Mutations of a minibinder at the surface of a Polyporales lectin domain

The surface covered by the binder, on a CCL2-like lectin domain-containing protein from Polyporales, consisted of short stretches of strand and several glycine-rich loops. It offered aromatic and aliphatic side chains for packing, alongside acidic groups and accessible backbone. The binder was a helical protein of 67 residues. All structures and binding outcomes described here were computed, not measured.

Target sequence: MSSLPDGDYFIINRALGYTGAKLAITFNGVNQYAAVEPLASPPIQTQIWTIKVSRDKKTFSVTPKGASTDEAGWGSQGSVRVLPAGGYVWSFQDNGDGIIIQDGGLTVYWFVGQAEPGQRVQIGDDKGQPGHRWVLEKA

Starting binder sequence: QSARRRFIDYLKRFVREDFKDEDDALYRSFFQLLDAAEDASDEDFAKLLKLIRKFLRKIREKFRRRR

Here is the predicted structure of the unmutated complex.
């Protein structure tokens, strides 16, 4: 995605929950794993992420709106974990069937294995399924 | 723990020989993954090892093309 504007976004999985609910990546606290939950109406701050281009002009940091010194980083369980800022960068690419989110080296993918509330955002191979695709909605 | 640390240190040294720029996004992502793996439980390390292998394959492919 060659021109993703810096800003605040909801990060929504393309797989819908059982009831048809949109599932948004949700901040659960520093040192906690990011998980999907139903997109709140009205919006809640814990589902808003600040996405900002890095100096390389190709990758982005992903920061919880309410925790500006923290970043989406690598969790020890192969999942996305919010950690104190450490220069964690991610790639956002429009794949035609949704946004793919990868490490900066374009090696592995953010995904949700099951479209259910509370499911962690995992990092692994692309299986080409809706759970491996995302939608960014401007917050 | 000492065996895992030695393994991770070996991978870091091995990969550093192939990269000239520590700001390379693949290099940075791999080292961040290795840092997460160093602190992982044994069960979680097995999961991260699959990702480590995928990164190593990509790194090997990158530098094979440059020869």
């Amino acid at each position: 995605m060659s021109s993703l504007p810096d800003g605040d976004y909801f990060i929504i999985n393309r797989a819908l929950g059982y009831t048809g609910a949109k599932l948004a990546i949700t901040f659960n606290g520093v040192n906690q794993y990011a998980a999907v939950e139903p997109l709140a109406s009205p919006p809640i701050q814990t589902q808003i992420w600040t996405i900002k281009v890095s100096r390389d002009k190709k990758t982005f940091s992903v920061t919880p709106k309410g925790a500006s010194t923290d970043e989406a980083g690598w969790g020890s369980q192969g999942s996305v974990r919010v950690l104190p800022a450490g220069g964690y960068v991610w790639s956002f690419q429009d794949n035609g069937d949704g946004i793919i989110i990868q490490d900066g080296g374009l090696t592995v993918y953010w995904f949700v294995g099951q479209a259910e509330p509370g499911q962690r955002v995992q990092i692994g191979d692309d299986k080409g399924q809706p759970g491996h695709r995302w939608v960014l909605e401007k917050a | 723990q000492s065996a895992r640390r030695r393994f991770i240190d070996y991978l870091k040294r091995f990969v550093r020989e192939d990269f000239k720029d520590e700001d390379d996004a693949l290099y940075r992502s791999f080292f961040q993954l290795l840092d997460a793996a160093e602190d992982a439980s044994d069960e979680d390390f097995a999961k991260l090892l699959k990702l480590i292998r995928k990164f190593l394959r990509k790194i090997r492919e990158k530098f094979r093309r440059r020869r």

The binder's second helix lay across target W74 and the loops around G87 and G104, while its third ran from target Q77 towards T107 and D125. Each candidate carried script-chosen mutations of the template, meaning the best binder obtained up to that point.

The first candidate carried L51→M in the third helix, where leucine had only grazed target W74, V108, I123 and G124. Relative to the starting design, the mutation strengthened the predicted association, and it entered the template. Methionine settled against target G78, V108 and I123, suggesting that its longer, flexible chain reached a surface that branched leucine could not cover well.

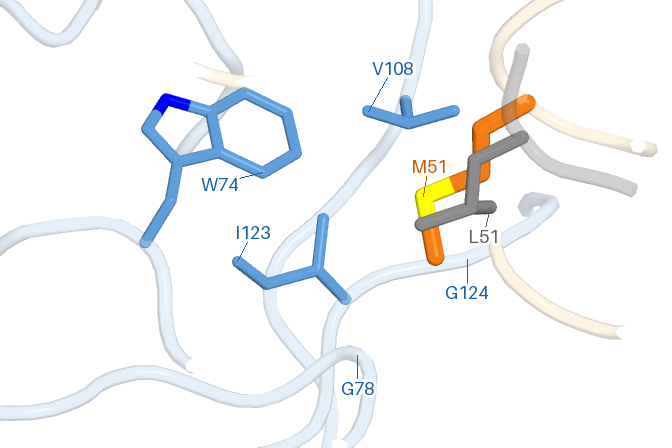
Binder mutation L51→M, with the old side chain in gray, the new one in orange, and target W74, G78, V108, I123 and G124 in blue. Here and below, any dashes link polar atoms that lie close in one sampled model; the text follows the consensus of the predictions, so the two can differ.

One turn along, F55→L replaced a ring that rested on target W74, D103 and T107. With this mutation, the target was expected to be held about as tightly, and the template stayed as it was. Leucine kept the contacts with D103 and T107 but not W74, which binder M51 now met. Binder K47 also reached target G78, while binder S29 left D103. These gains and losses may have balanced.

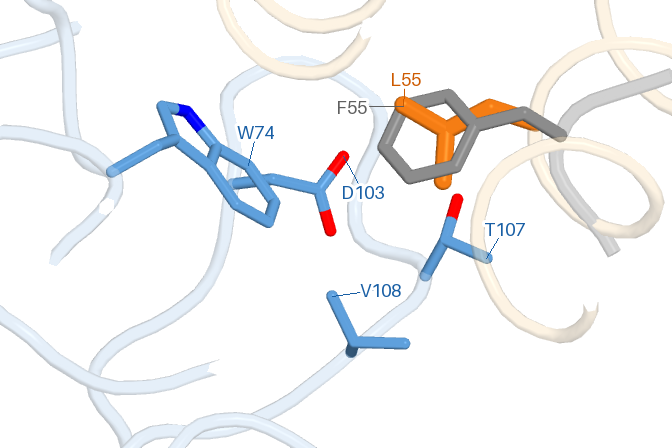
F55→L beside target W74, D103, T107 and V108.

In the second helix, Q32→R altered a glutamine that lay against target W74 and Y88 and hydrogen-bonded to the G87 backbone. The change decreased the predicted affinity and was not kept. Arginine still touched both rings, but bonded to the backbone of target G86 instead. Its long, charged side chain may have been harder to accommodate there.

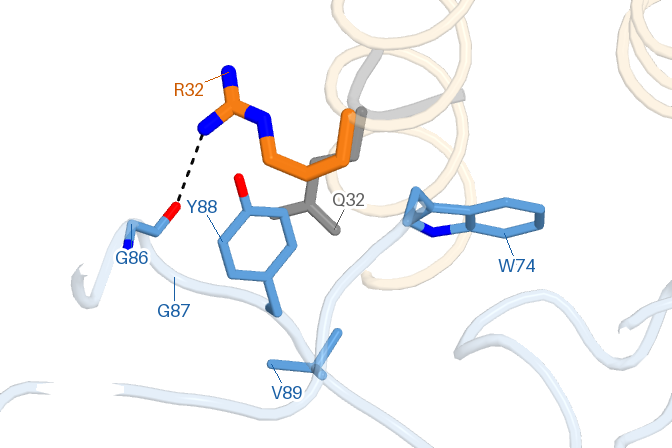
Q32→R beside target W74, G86, G87 and Y88.

S41→T affected a binder loop residue with no persistent target contact. When it was introduced, modelled binding was essentially unchanged, and serine was retained. Threonine likewise stayed clear of the target, so its extra methyl group presumably had nothing to act on.

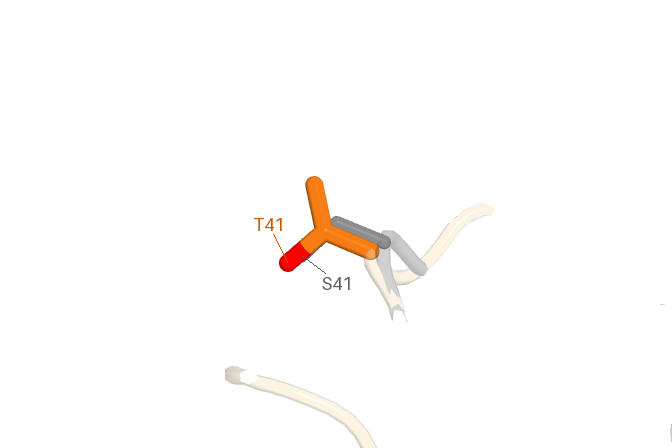
S41→T, with no target residue near enough to be drawn.

The next candidate combined R28→Y, A36→S and D44→T. The original residues had, respectively, hydrogen-bonded to the target G87 backbone, touched W74 and touched Q77. The computed effect was to reduce binding, and the set was discarded. Tyrosine rested on target G87 and bonded to the G86 and G87 backbone, and the other new residues kept their partners, but binder L48 lost target S76. Added hydrogen bonds evidently did not guarantee a gain, although the cost could not be assigned to any one mutation.

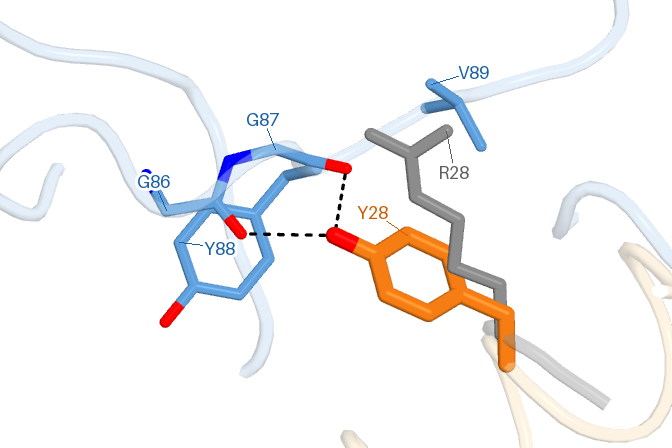
R28→Y beside target G86, G87, Y88 and V89.

Q32→L, L33→V and A36→V changed second-helix residues that all bordered target W74, with the glutamine also engaging G87 and Y88. Together they greatly weakened the predicted association and were rejected. The binder could not be placed reliably, leaving no new contacts to interpret. Loss of the polar group at position 32 and valine's low preference for helices were both possible causes.

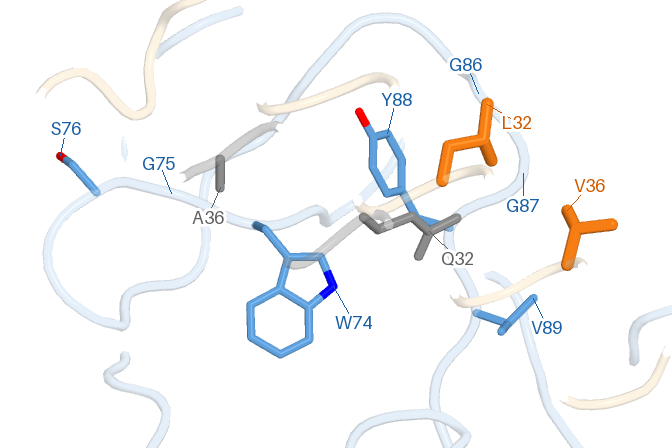
Q32→L and A36→V beside target W74, S76, G87 and Y88.

In the candidate bearing A25→V, L26→H and D39→M, the original alanine and leucine had rested on target G104 and G105, while the aspartate only brushed S76. The target was predicted to be held more weakly, so none was adopted. Valine extended its contacts to target D56 and T59, histidine stayed on G105, and methionine remained marginal. Binder K58 lost its packing against target T107, which may have contributed.

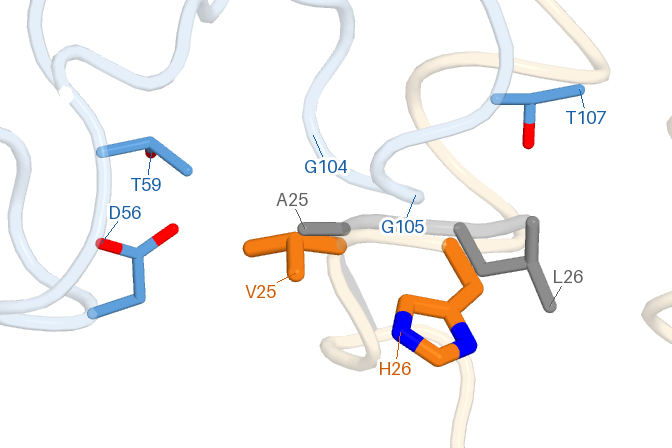
A25→V and L26→H beside target D56, T59, G104 and G105.

R28→Q, K54→M and K58→P each replaced a positively charged residue. Binder R28 had bonded to the target G87 backbone, and K54 had formed a salt bridge with target D125. Binder K58 had lain along target T107 while bonding to the G105 and L106 backbone. Predicted affinity fell sharply, and the template was retained. No dependable bound arrangement emerged. Methionine cannot form a salt bridge and proline tends to disrupt helices, so either might have been involved.

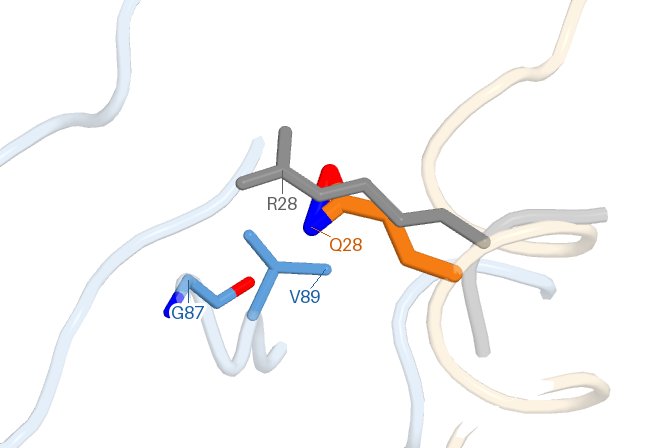
R28→Q, laid onto the earlier design's pose, beside target G87 and V89.

Another candidate joined R28→Y, at the contact with target G87, to F55→R and K58→S. The phenylalanine had covered target W74, D103 and T107, and the lysine had engaged G105 through T107. With these mutations, modelled binding was much weaker, and they were dropped. The binder's position was uncertain. Plausible liabilities were a charge at a formerly nonpolar position and a serine too short to reach the target loop.

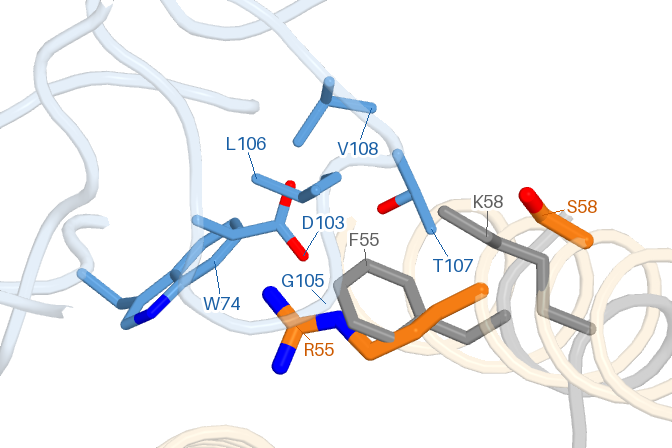
F55→R and K58→S beside target W74, D103, G105, L106 and T107.

Q32→T and L33→F altered neighbours of target W74, while the accompanying K54→H altered the partner of target D125. The predicted result was a large reduction in binding, and the template stood. Threonine hydrogen-bonded to W74 instead of the target backbone, phenylalanine lay against W74, and histidine hydrogen-bonded to D125 without a salt bridge. Binder K58 lost target G105 and T107, and binder L48 lost S76, suggesting that the helices had shifted to a poorer fit.

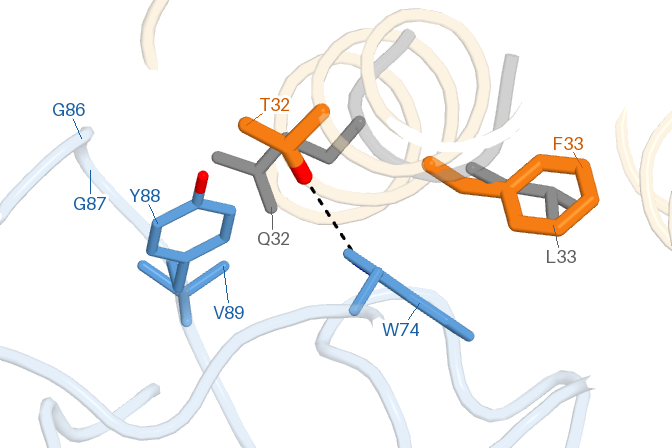
Q32→T and L33→F beside target W74, G87 and Y88.

S29→N, K54→L and F55→S were tested together. The original serine had touched target D103 and bonded to the G104 backbone, the lysine had paired with D125, and the phenylalanine had spanned W74, D103 and T107. Relative to the template, the computed association was far weaker, and the set was not carried forward. No trustworthy pose was obtained, though removing both a charge pair and a large nonpolar side chain offered a likely explanation.

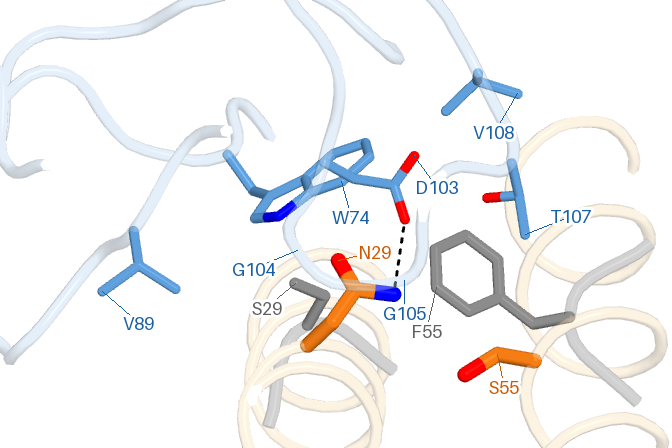
S29→N and F55→S beside target W74, D103, G104 and T107.

The following candidate carried D23→E, Q32→H and F55→L. The aspartate, in a loop, had no lasting target contact, whereas the glutamine engaged target W74, G87 and Y88 and the phenylalanine met W74, D103 and T107. The target was predicted to be held more tightly, and all three mutations entered the template.

Histidine lay against target W74, G87 and Y88 and hydrogen-bonded to the G86 backbone. Leucine touched only T107, and glutamate remained off the interface. Elsewhere, binder K47 reached target G78 and bonded to Q122, and binder K58 gained a hydrogen bond to target T107. A flat, polar ring seemed well suited to a site of aromatic groups and backbone. Since F55→L alone had been neutral, histidine was a plausible contributor, but its effect was not isolated.

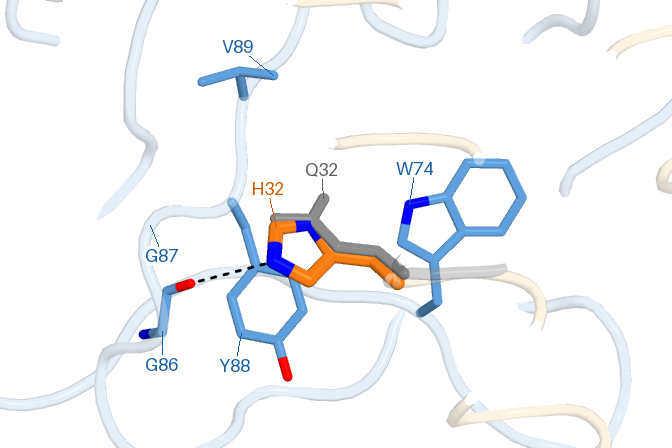
Q32→H beside target W74, G86, G87 and Y88.

On this template, H32→E, M51→Y and K54→N replaced that histidine, the methionine on target V108 and I123, and the lysine paired with target D125. The changes greatly decreased predicted affinity and were discarded. Glutamate kept target Y88 and bonded to the V89 backbone but left W74, tyrosine retained only V108, and asparagine had no stable partner. Binder K47 also lost target G78 and Q122. The decline probably reflected losses along both helices.

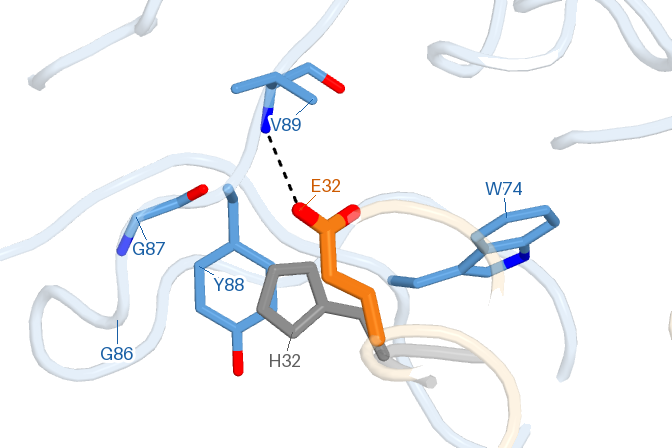
H32→E beside target W74, G86, Y88 and V89.

A40→V enlarged a binder loop residue that sat against target S76. Its introduction weakened modelled binding, so alanine was kept. Valine still touched S76, and binder M51 gained target W74, but the hydrogen bonds from binder K47 and K58 to target Q122 and T107 disappeared. The added bulk may have nudged the third helix out of position.

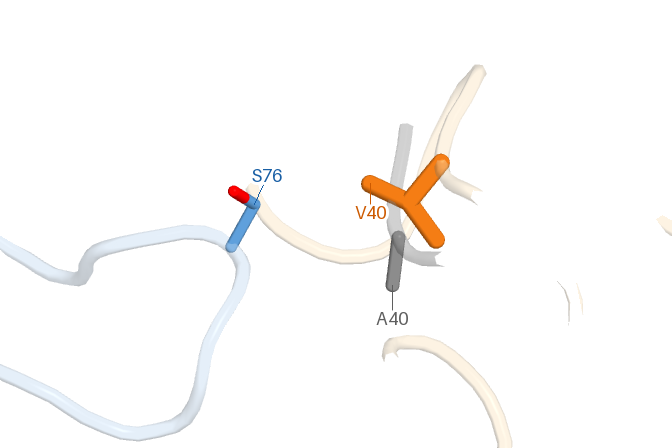
A40→V beside target S76.

R4→K lay in the first helix, where arginine made no sustained contact with the target. It did essentially nothing to predicted binding and was not adopted. Lysine found no partner either, as seemed reasonable for a charge-preserving exchange away from the interface.

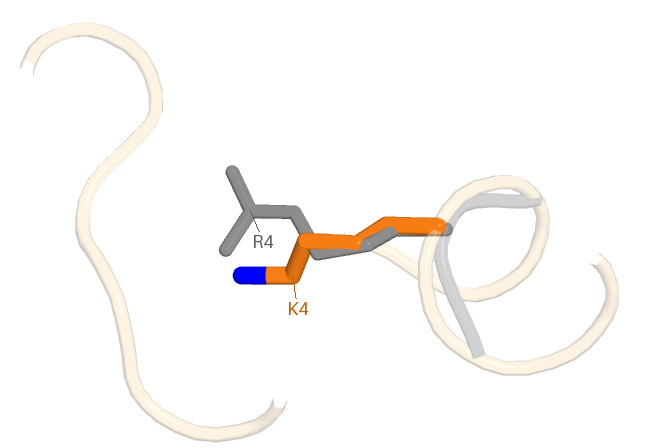
R4→K, with no target residue within drawing distance.

H32→V replaced the ring that lay among target W74, G87 and Y88 and bonded to G86. This single mutation greatly weakened the predicted association, and histidine was retained. The complex could no longer be modelled with confidence. Short, branched and unable to hydrogen-bond through its side chain, valine probably supplied neither the reach nor the polarity suited to this site.

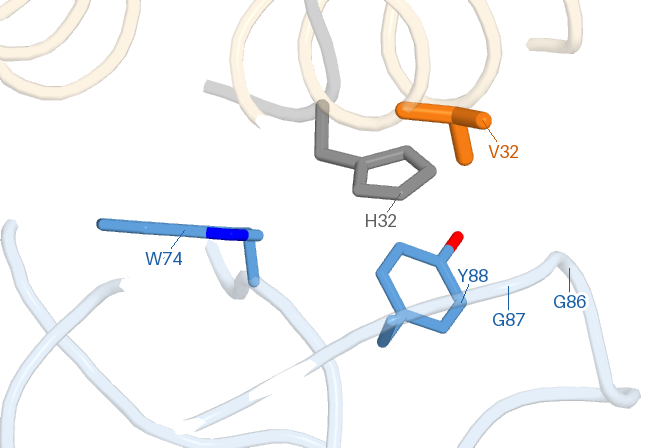
H32→V beside target W74, G86, G87 and Y88.

D44→H, K54→N and L55→Q changed the third-helix partners of target Q77, D125 and T107, respectively. The target was expected to be held far more weakly, and the template was left unchanged. Histidine stayed on Q77, and glutamine hydrogen-bonded to target D103 and T107, but asparagine lost the salt bridge and merely skimmed T107. Binder S29 and K47 lost their hydrogen bonds to target G104 and Q122. The new polar contacts apparently could not offset these losses.

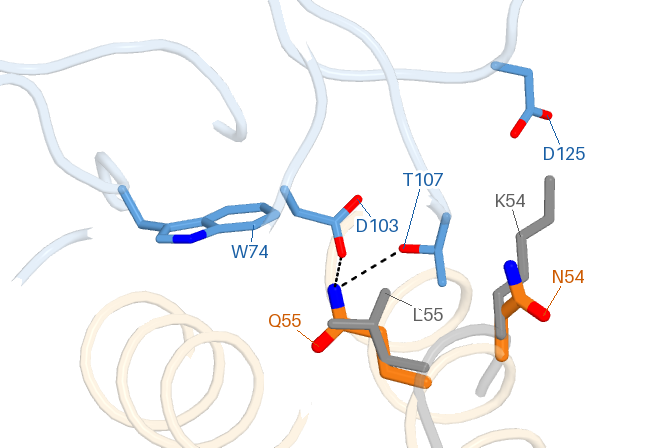
L55→Q and K54→N beside target W74, D103, T107 and D125.

The best design overall thus carried D23→E, Q32→H, L51→M and F55→L. It was predicted to bind far better than the starting design, and its interface was modelled with confidence.

Final binder sequence: QSARRRFIDYLKRFVREDFKDEEDALYRSFFHLLDAAEDASDEDFAKLLKMIRKLLRKIREKFRRRR

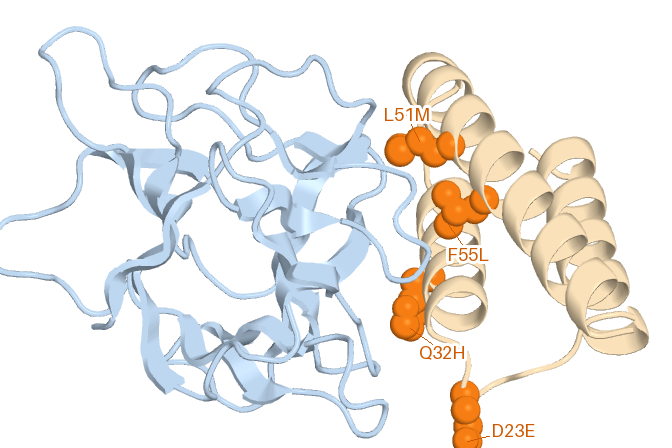
The final complex, with the target in pale blue, the binder in pale orange, and side chains that differ from the start as orange spheres.

Taken together, the predictions favored an interface carried by the binder's second and third helices. At binder position 32, they preferred a medium-sized polar residue able to lie against target W74 and Y88 while bonding to nearby backbone. Histidine filled this role in the best design, whereas arginine and valine were each unfavorable as single mutations. At position 51, flexible methionine suited target V108 and I123. Position 55 accepted phenylalanine or leucine, while polar replacements appeared only in combinations predicted to bind much more weakly.

The predictions also favored keeping binder K54 opposite target D125 and binder K58 against the target loop from G105 to T107. Every candidate that replaced either fared far worse, although neither was mutated alone. Small alanine was preferred to valine at binder position 40, and conservative changes at positions 4 and 41 mattered little. The changes to avoid, on this computed evidence, were added bulk at position 40, removal of those lysines, and combinations that gained new hydrogen bonds at the expense of existing contacts.